Designing a nanobody against a bacterial thioesterase-like protein

The target is a bacterial fluoroacetyl-CoA-specific thioesterase-like domain-containing protein.

Target sequence: MSTTNRIAPGLEGRLERVVDDRLITMHVGGRGVFATPAMIGLMEGASHKSVEDLLPEGHTTVGYEVHVRHLAPAAPGSTIVVTSRLTDVKGNKLYFDVACHQGELLLGSGTHKRAIVPADF

Starting nanobody, numbered sequentially like the target: QVQLQESGGGLVQSGGSLRLSCAASRNIIGGLNVGWYRQAPGNQRELVASILMYDKIKYVDSVKGRFTISRDIAENTVYLQMNSLNPEDTAVYYCKGIRRIGLERYDYWGKGTQVTVSS

Co-folded model of the target and the binder:
Amino acid sequence: MSTTNRIAPGLEGRLERVVDDRLITMHVGGRGVFATPAMIGLMEGASHKSVEDLLPEGHTTVGYEVHVRHLAPAAPGSTIVVTSRLTDVKGNKLYFDVACHQGELLLGSGTHKRAIVPADF
Amino acid sequence: QVQLQESGGGLVQSGGSLRLSCAASRNIIGGLNVGWYRQAPGNQRELVASILMYDKIKYVDSVKGRFTISRDIAENTVYLQMNSLNPEDTAVYYCKGIRRIGLERYDYWGKGTQVTVSS
Repeated sequence: MSTTNRIAPGLEGRLERVVDDRLITMHVGGRGVFATPAMIGLMEGASHKSVEDLLPEGHTTVGYEVHVRHLAPAAPGSTIVVTSRLTDVKGNKLYFDVACHQGELLLGSGTHKRAIVPADF
Repeated sequence: QVQLQESGGGLVQSGGSLRLSCAASRNIIGGLNVGWYRQAPGNQRELVASILMYDKIKYVDSVKGRFTISRDIAENTVYLQMNSLNPEDTAVYYCKGIRRIGLERYDYWGKGTQVTVSS
């Protein structure tokens, strides 16, 4: 299944997670909250996954820019959904809008840039 | 400067198990893409298994189901659990780490650990 397809604006990624101890930060006290770096990591993951199977053979993507705001907290045990949408392609550069929600509540949003590069292995 | 150190090699009978470790000199194993390679006498070095960021894992066909690669960020180490070993698995095993910082790529090799499987 090494099918290479055209990568064009409109491609979408989605990840759903329950906020657990791997996704929280405790420095804010209490039982912790969904951490900003964890949200950003999921946004990168959703973005990569949305194009991964369409890449040329022997290629992957690497992230190089994140502009994201974390707008609302989420408690441990919450179900959150991270989404991405490819908005532009310039050469080997991929531009994404990214967001994270808990139900209808927006937890964070912004943009993310990745580049298509030869795979590491 | 990142340095990788393999350990856990040795002599084992056919059907046995070994666990190899690849430890990094800096607390950065979670930021590396790591691959295990092996080189038997007279052969070229070949990839055996890899673990990328976000735990994307690949194995070559000859080791699928017998070898398991894993990452422990707290211990700053990547492991290769090798079960059901046979003499054809005899080789020097190397770990390779790749660090990407934005668009830049940095490669690191360990010095290798010998695995010998007796029949």

Every structure and outcome here comes from computation, not from laboratory measurement.

What happens when the nanobody takes V to L at position 34 in CDR1, plus I to F at 98 and R to F at 105 in CDR3? The round is predicted to be damaging. Neither the start nor this bulkier, more hydrophobic variant can be placed reliably on the target, so contacts offer no explanation.

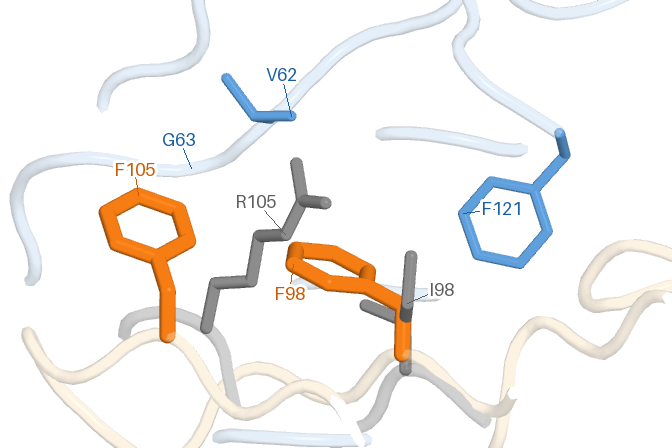
Overlay of I to F at 98 and R to F at 105 near target V62, G63 and F121, with old side chains gray, new ones orange and target residues blue. In every panel, a dashed line is a polar contact in that particular model; the discussion ignores those that don't recur across predictions.

How does the start respond to conservative CDR3 replacements, I to L at position 98, R to K at 100 and L to V at 103? The calculation disfavors them. They alter shape while preserving charge and hydrophobic character, and the binding arrangement remains uncertain.

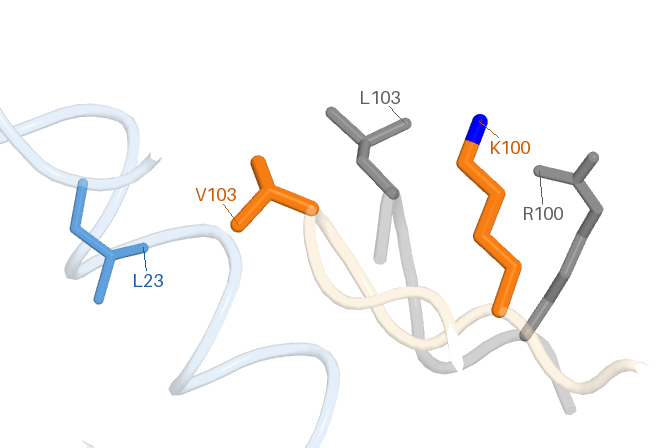
Overlay of R to K at 100 and L to V at 103, with target L23.

What about V to K at position 34 with R to N at 105? This is a predicted loss. A positive charge enters CDR1 and another leaves CDR3, but there is still no dependable interface to interpret.

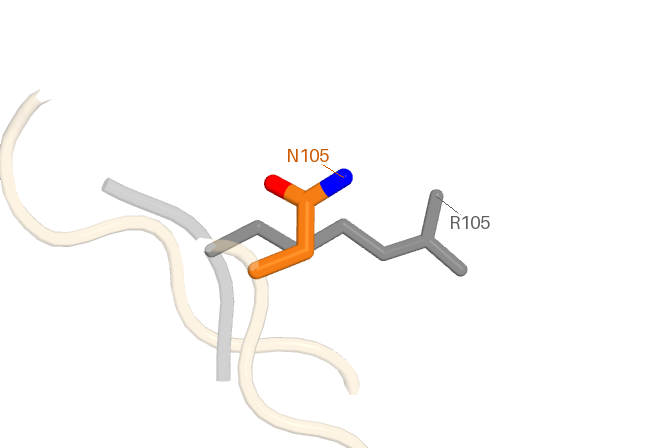
Overlay of R to N at 105, with no target residue near enough to draw.

How do G to N at position 102 and L to M at 103 fare in CDR3? The variant is less likely to bind, by the model, and the start remains the running best. Replacing glycine usually restricts a loop, but without a settled placement the cause is unknown.

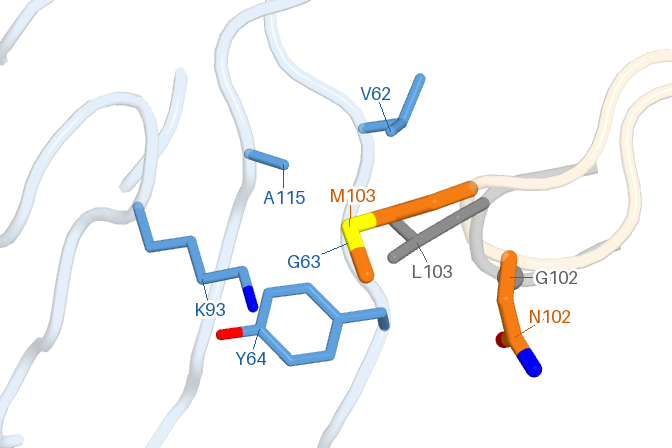
G to N at 102 and L to M at 103, near target V62, Y64 and K93.

What follows from N to F at position 33 in CDR1 and R to Y at 100 in CDR3? The modelled interface improves greatly, and this becomes the running best. The nanobody now has a defined position: its F33 lies against target D120, while its Y100 rests on target V62 and V117 and hydrogen-bonds to the backbone of P118. Those strand valines plausibly suit an aromatic ring better than a charged arginine, although the two replacements share the credit.

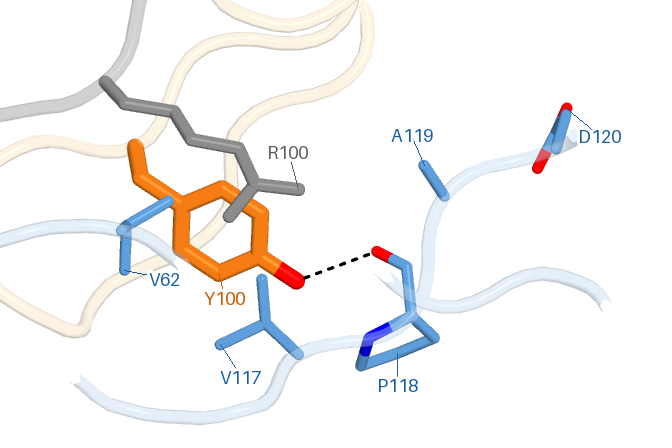
R to Y at 100, with target V62, V117 and P118.

With those rings in place, what do L to M at position 52 in CDR2 and Y to K at 100 do? They bring a large predicted loss. Binder L52 touches target F121 beforehand, and afterwards the nanobody has no reliable placement. Lysine probably makes a poor substitute for a ring against the target's valines, but methionine may contribute too.

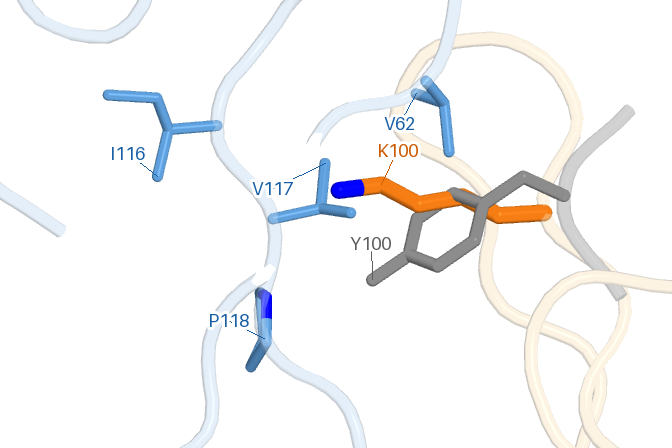
Overlay of Y to K at 100, with target V62, V117 and P118.

And L to V at position 52 with Y to R at 100? The calculation strongly disfavors this pair. Position 52 is shortened, position 100 regains its original arginine, and the docking becomes uncertain even with binder F33 present. This again suggests that the valine patch prefers tyrosine to a flexible, positively charged chain.

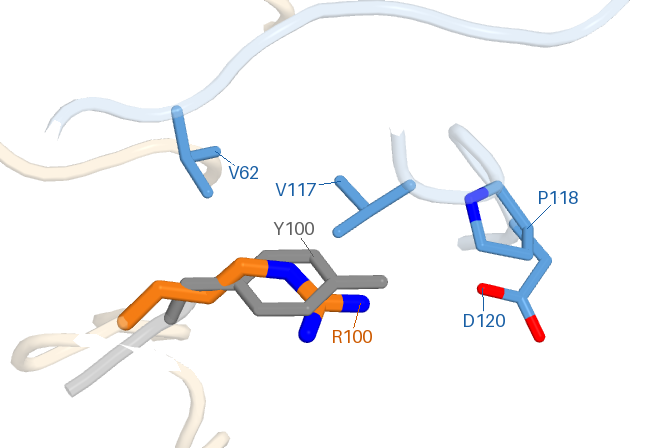
Y to R at 100, with target V62, V117, P118 and D120.

What comes of I to S at position 29 and L to N at 32 in CDR1, with M to K at 53 in CDR2? The set is predicted to be advantageous and is carried forward. Binder L32 lies against target T60 and V62, whereas N32 only grazes V62; positions 29 and 53 make no lasting contact before or after. Elsewhere, binder Y54 gains a backbone hydrogen bond to target K49, and binder K56 and K96 settle against target E52 and D120, respectively. The benefit of these polar replacements may therefore be indirect, through how the loops sit.

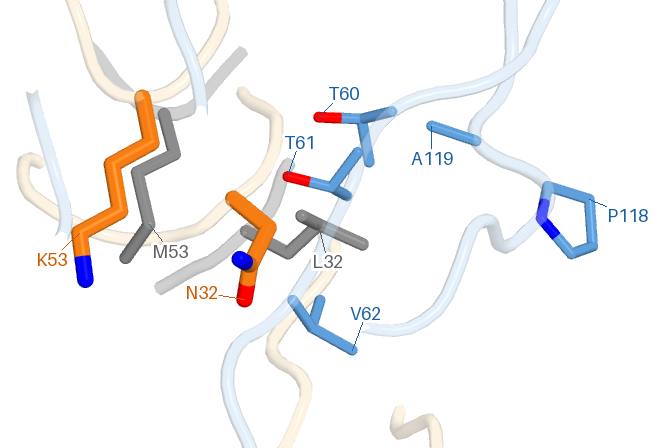
L to N at 32 and M to K at 53, near target T60, T61 and V62.

How does CDR3 take L to V at position 103 with R to F at 105? The modelled interface deteriorates sharply, leaving no trustworthy arrangement. In the running best, binder L103 meets target Y64, and binder R105 forms a salt bridge with target D120 and a hydrogen bond to the P118 backbone. Valine has less reach, and a phenylalanine side chain can supply neither polar interaction, so either could be responsible.

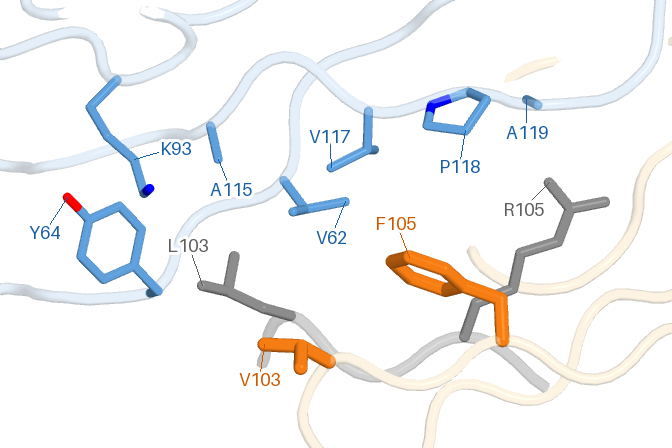
Overlay of L to V at 103 and R to F at 105, near target Y64, V117 and P118.

What is the effect of V to M at position 34 in CDR1 and D to G at 55 in CDR2? It is a predicted gain, and both join the running best. Neither position touches the target consistently in either design. Binder Y54 loses its hydrogen bond to target K49, and binder K96 its close packing with target D120, so the contacts do not account for the gain.

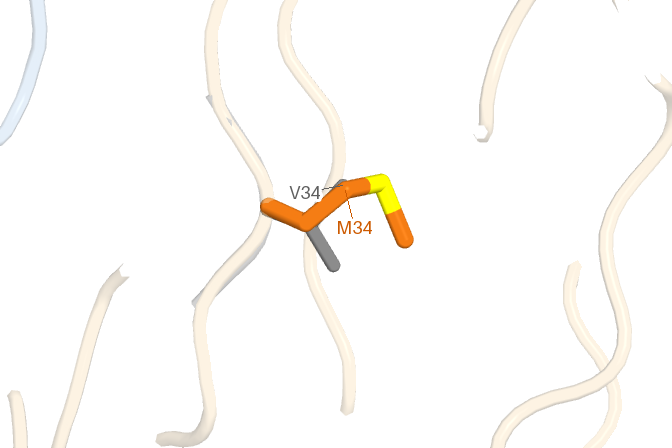
V to M at 34, with no target residue near enough to draw.

Suppose CDR2 receives L to Y at position 52, Y to E at 54 and K to G at 56: what then? The variant is far less likely to bind, by the model, and cannot be placed with confidence. Beforehand, binder Y54 lies on target helix residues G45 and H48, binder L52 and K56 both touch target F121, and K56 also meets target E52 and forms a salt bridge with D53. Removing a positive charge and adding a negative one probably suits this acidic stretch poorly.

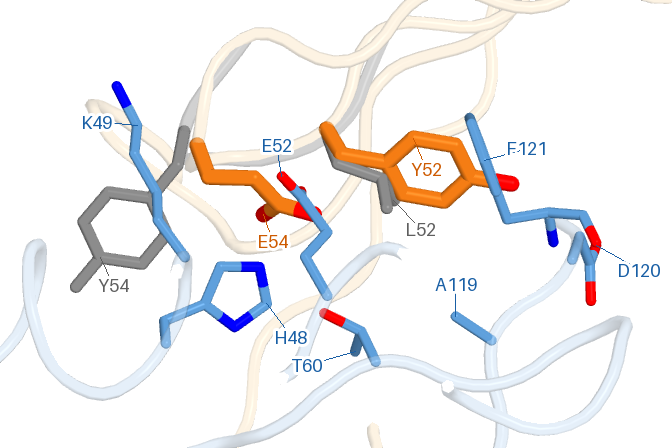
Overlay of L to Y at 52 and Y to E at 54, near target H48, E52 and F121.

How do L to E at position 52 and Y to R at 54 compare with the running best? They are predicted to be severely damaging, and no clear binding arrangement survives. Charged side chains replace the leucine beside target F121 and the ring over target G45 and H48. Glycine leaves a shallow spot on a helix, which a flat ring may cover better than arginine does.

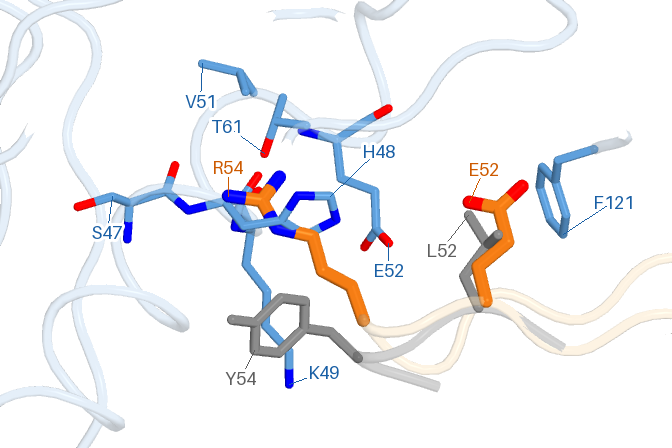
Overlay of L to E at 52 and Y to R at 54, near target H48, K49 and F121.

What results from F to W at position 33 with L to A at 52? The predicted loss is large, although the nanobody keeps a defined position. Binder W33 touches target D120 as F33 does, but the small A52 makes no stable contact, and binder K56 also parts from target F121. Lost packing with nothing in return is a plausible cause, though the larger tryptophan cannot be ruled out.

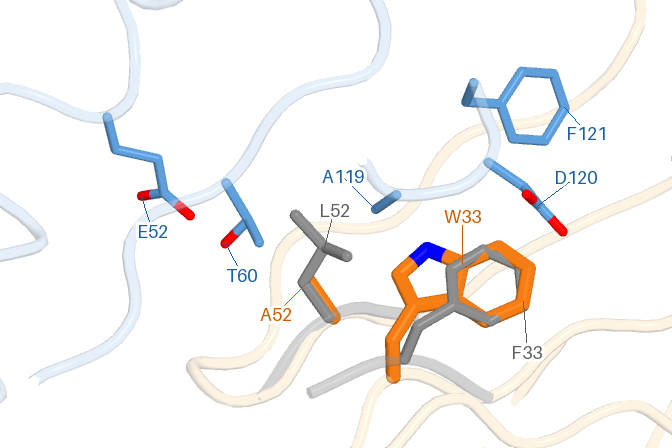
F to W at 33 and L to A at 52, near target A119, D120 and F121.

Where do Y to R at position 54 and I to F at 98 lead? The pair is heavily disfavored by the calculation, and the placement becomes unreliable. The binder again gives up its ring on the target helix, along with the fit of its I98 against target A119 and D120. A rigid phenylalanine may sit awkwardly on that loop, but its effect is not isolated.

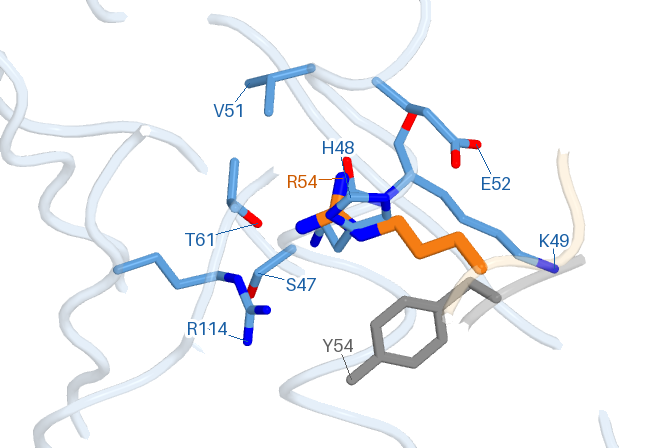
Overlay of Y to R at 54, near target H48, K49 and E52.

What do L to V at position 52, Y to Q at 54 and K to G at 56 produce? The modelled interface deteriorates greatly as the nanobody shifts. Its V52 and G56 make no lasting contact, and Q54 merely brushes target H48. Binder F33 moves from target D120 to T60, binder Y37 loses its hydrogen bond to target D120, and binder K58 loses its salt bridge with target E57. The CDR2 side chains thus seem to help orient the whole binder.

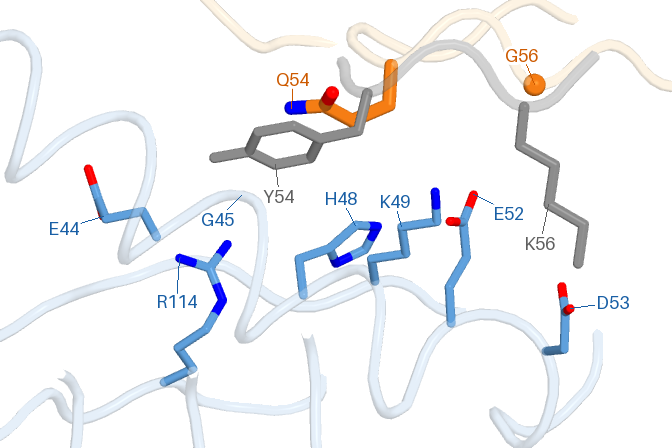
Y to Q at 54 and K to G at 56, near target G45, H48, E52 and D53.

How about F to I at position 33, with K to Y at 96 and I to S at 98 in CDR3? Binding becomes much less likely, by the model, with no dependable docking. All the old side chains meet target D120: binder F33 and I98 by packing, and K96 by a salt bridge. Removing both cover and a countercharge from that aspartate probably explains the result.

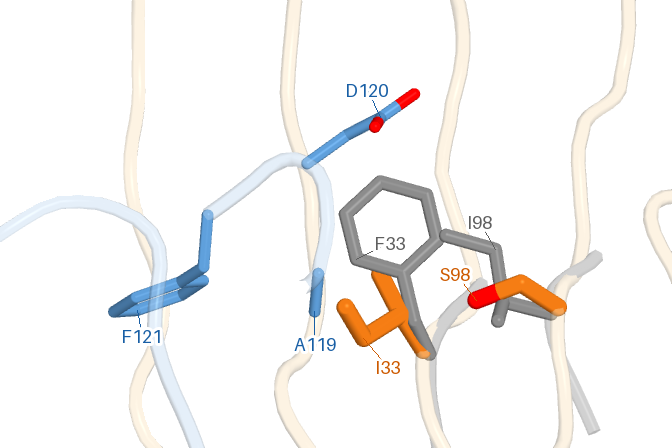
Overlay of F to I at 33 and I to S at 98, with target A119, D120 and F121.

What happens with G to F at position 31 in CDR1 and I to R at 98? The calculation favors the pair, which enters the running best. Position 31 has no consistent contact either way. Where binder I98 rests on target A119 and D120, R98 keeps touching A119 and hydrogen-bonds to the backbone of P118, A119 and F121. Binder K58 gains a salt bridge with target D120, while binder Y37 loses its bond there and L52 and K56 leave target F121. Arginine's reach and hydrogen-bond donors suit exposed loop carbonyls, a plausible reason for the gain, though F31 may also contribute.

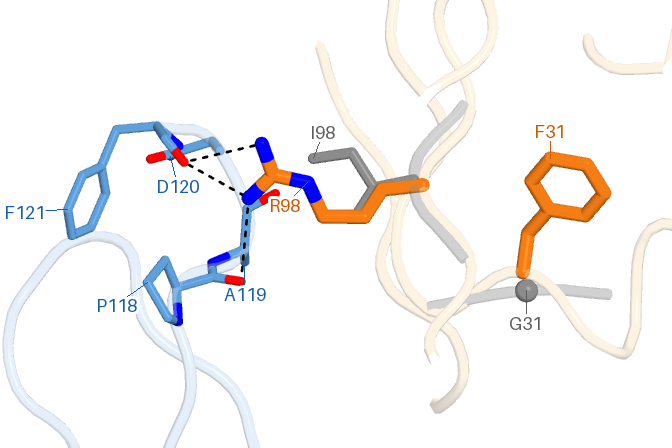
G to F at 31 and I to R at 98, with target P118, A119, D120 and F121.

What does R to I at position 98 do alongside R to F at 105? The combination is predicted to be highly damaging, and the nanobody's position becomes uncertain. Isoleucine cannot make the side-chain hydrogen bonds of binder R98, yet earlier designs dock with I98, which casts suspicion on F105 as well. Binder R105 only skims target F121 at this stage, so its contacts alone do not explain the size of the loss.

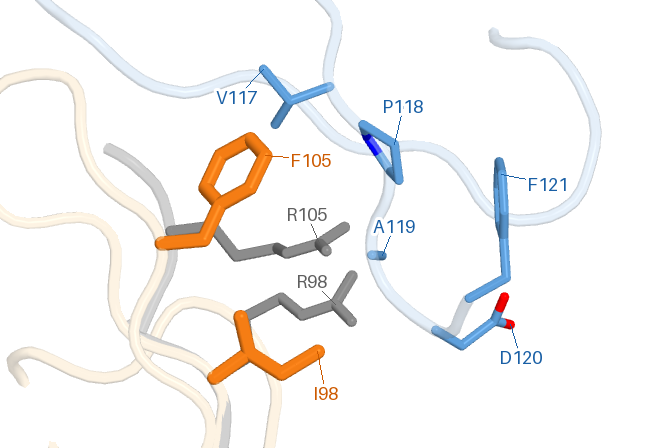
Overlay of R to I at 98 and R to F at 105, near target P118, A119 and F121.

The best design overall, strongly favored over the start by the calculation, carries S29, F31, N32, F33, M34, K53, G55, R98 and Y100: QVQLQESGGGLVQSGGSLRLSCAASRNISGFNFMGWYRQAPGNQRELVASILKYGKIKYVDSVKGRFTISRDIAENTVYLQMNSLNPEDTAVYYCKGRRYIGLERYDYWGKGTQVTVSS

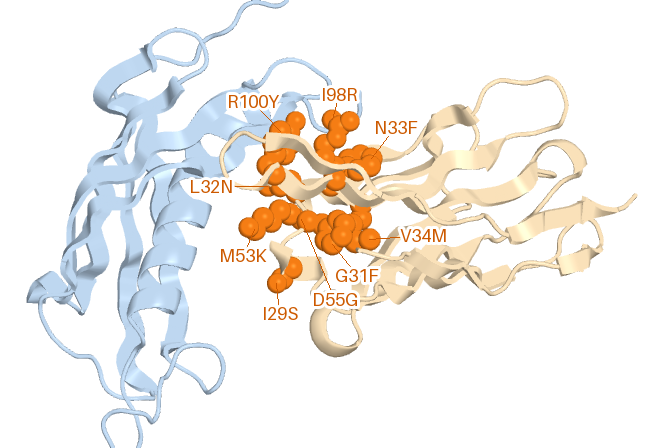
The whole final complex, with the target pale blue, the binder pale orange and side chains that differ from the start as orange spheres.

The predictions favor a binder that engages the target's P118 to F121 stretch with both packing and polar groups. That means an arginine at binder position 98 to bond with the backbone, a phenylalanine at 33 against target A119 and D120, and framework L47 against D120. A lysine at binder position 58 supplies a countercharge for target E57 and D120.

On the target's strands, they favor a tyrosine at binder position 100, covering target V62 and V117 while bonding to the P118 backbone, and a leucine at 103 against target Y64. On the helix, they favor binder Y54 over target G45 and H48, and binder K56 beside target E52.

The calculation disfavors variants that put a positive charge at binder position 100, remove the ring at 54, reduce 56 to glycine, or place phenylalanine at 98 or 105. Every variant replacing binder L52 or R105 is also a predicted loss, although neither is a main contact in the final model. Because the replacements always come in groups, these preferences are inferences about individual positions.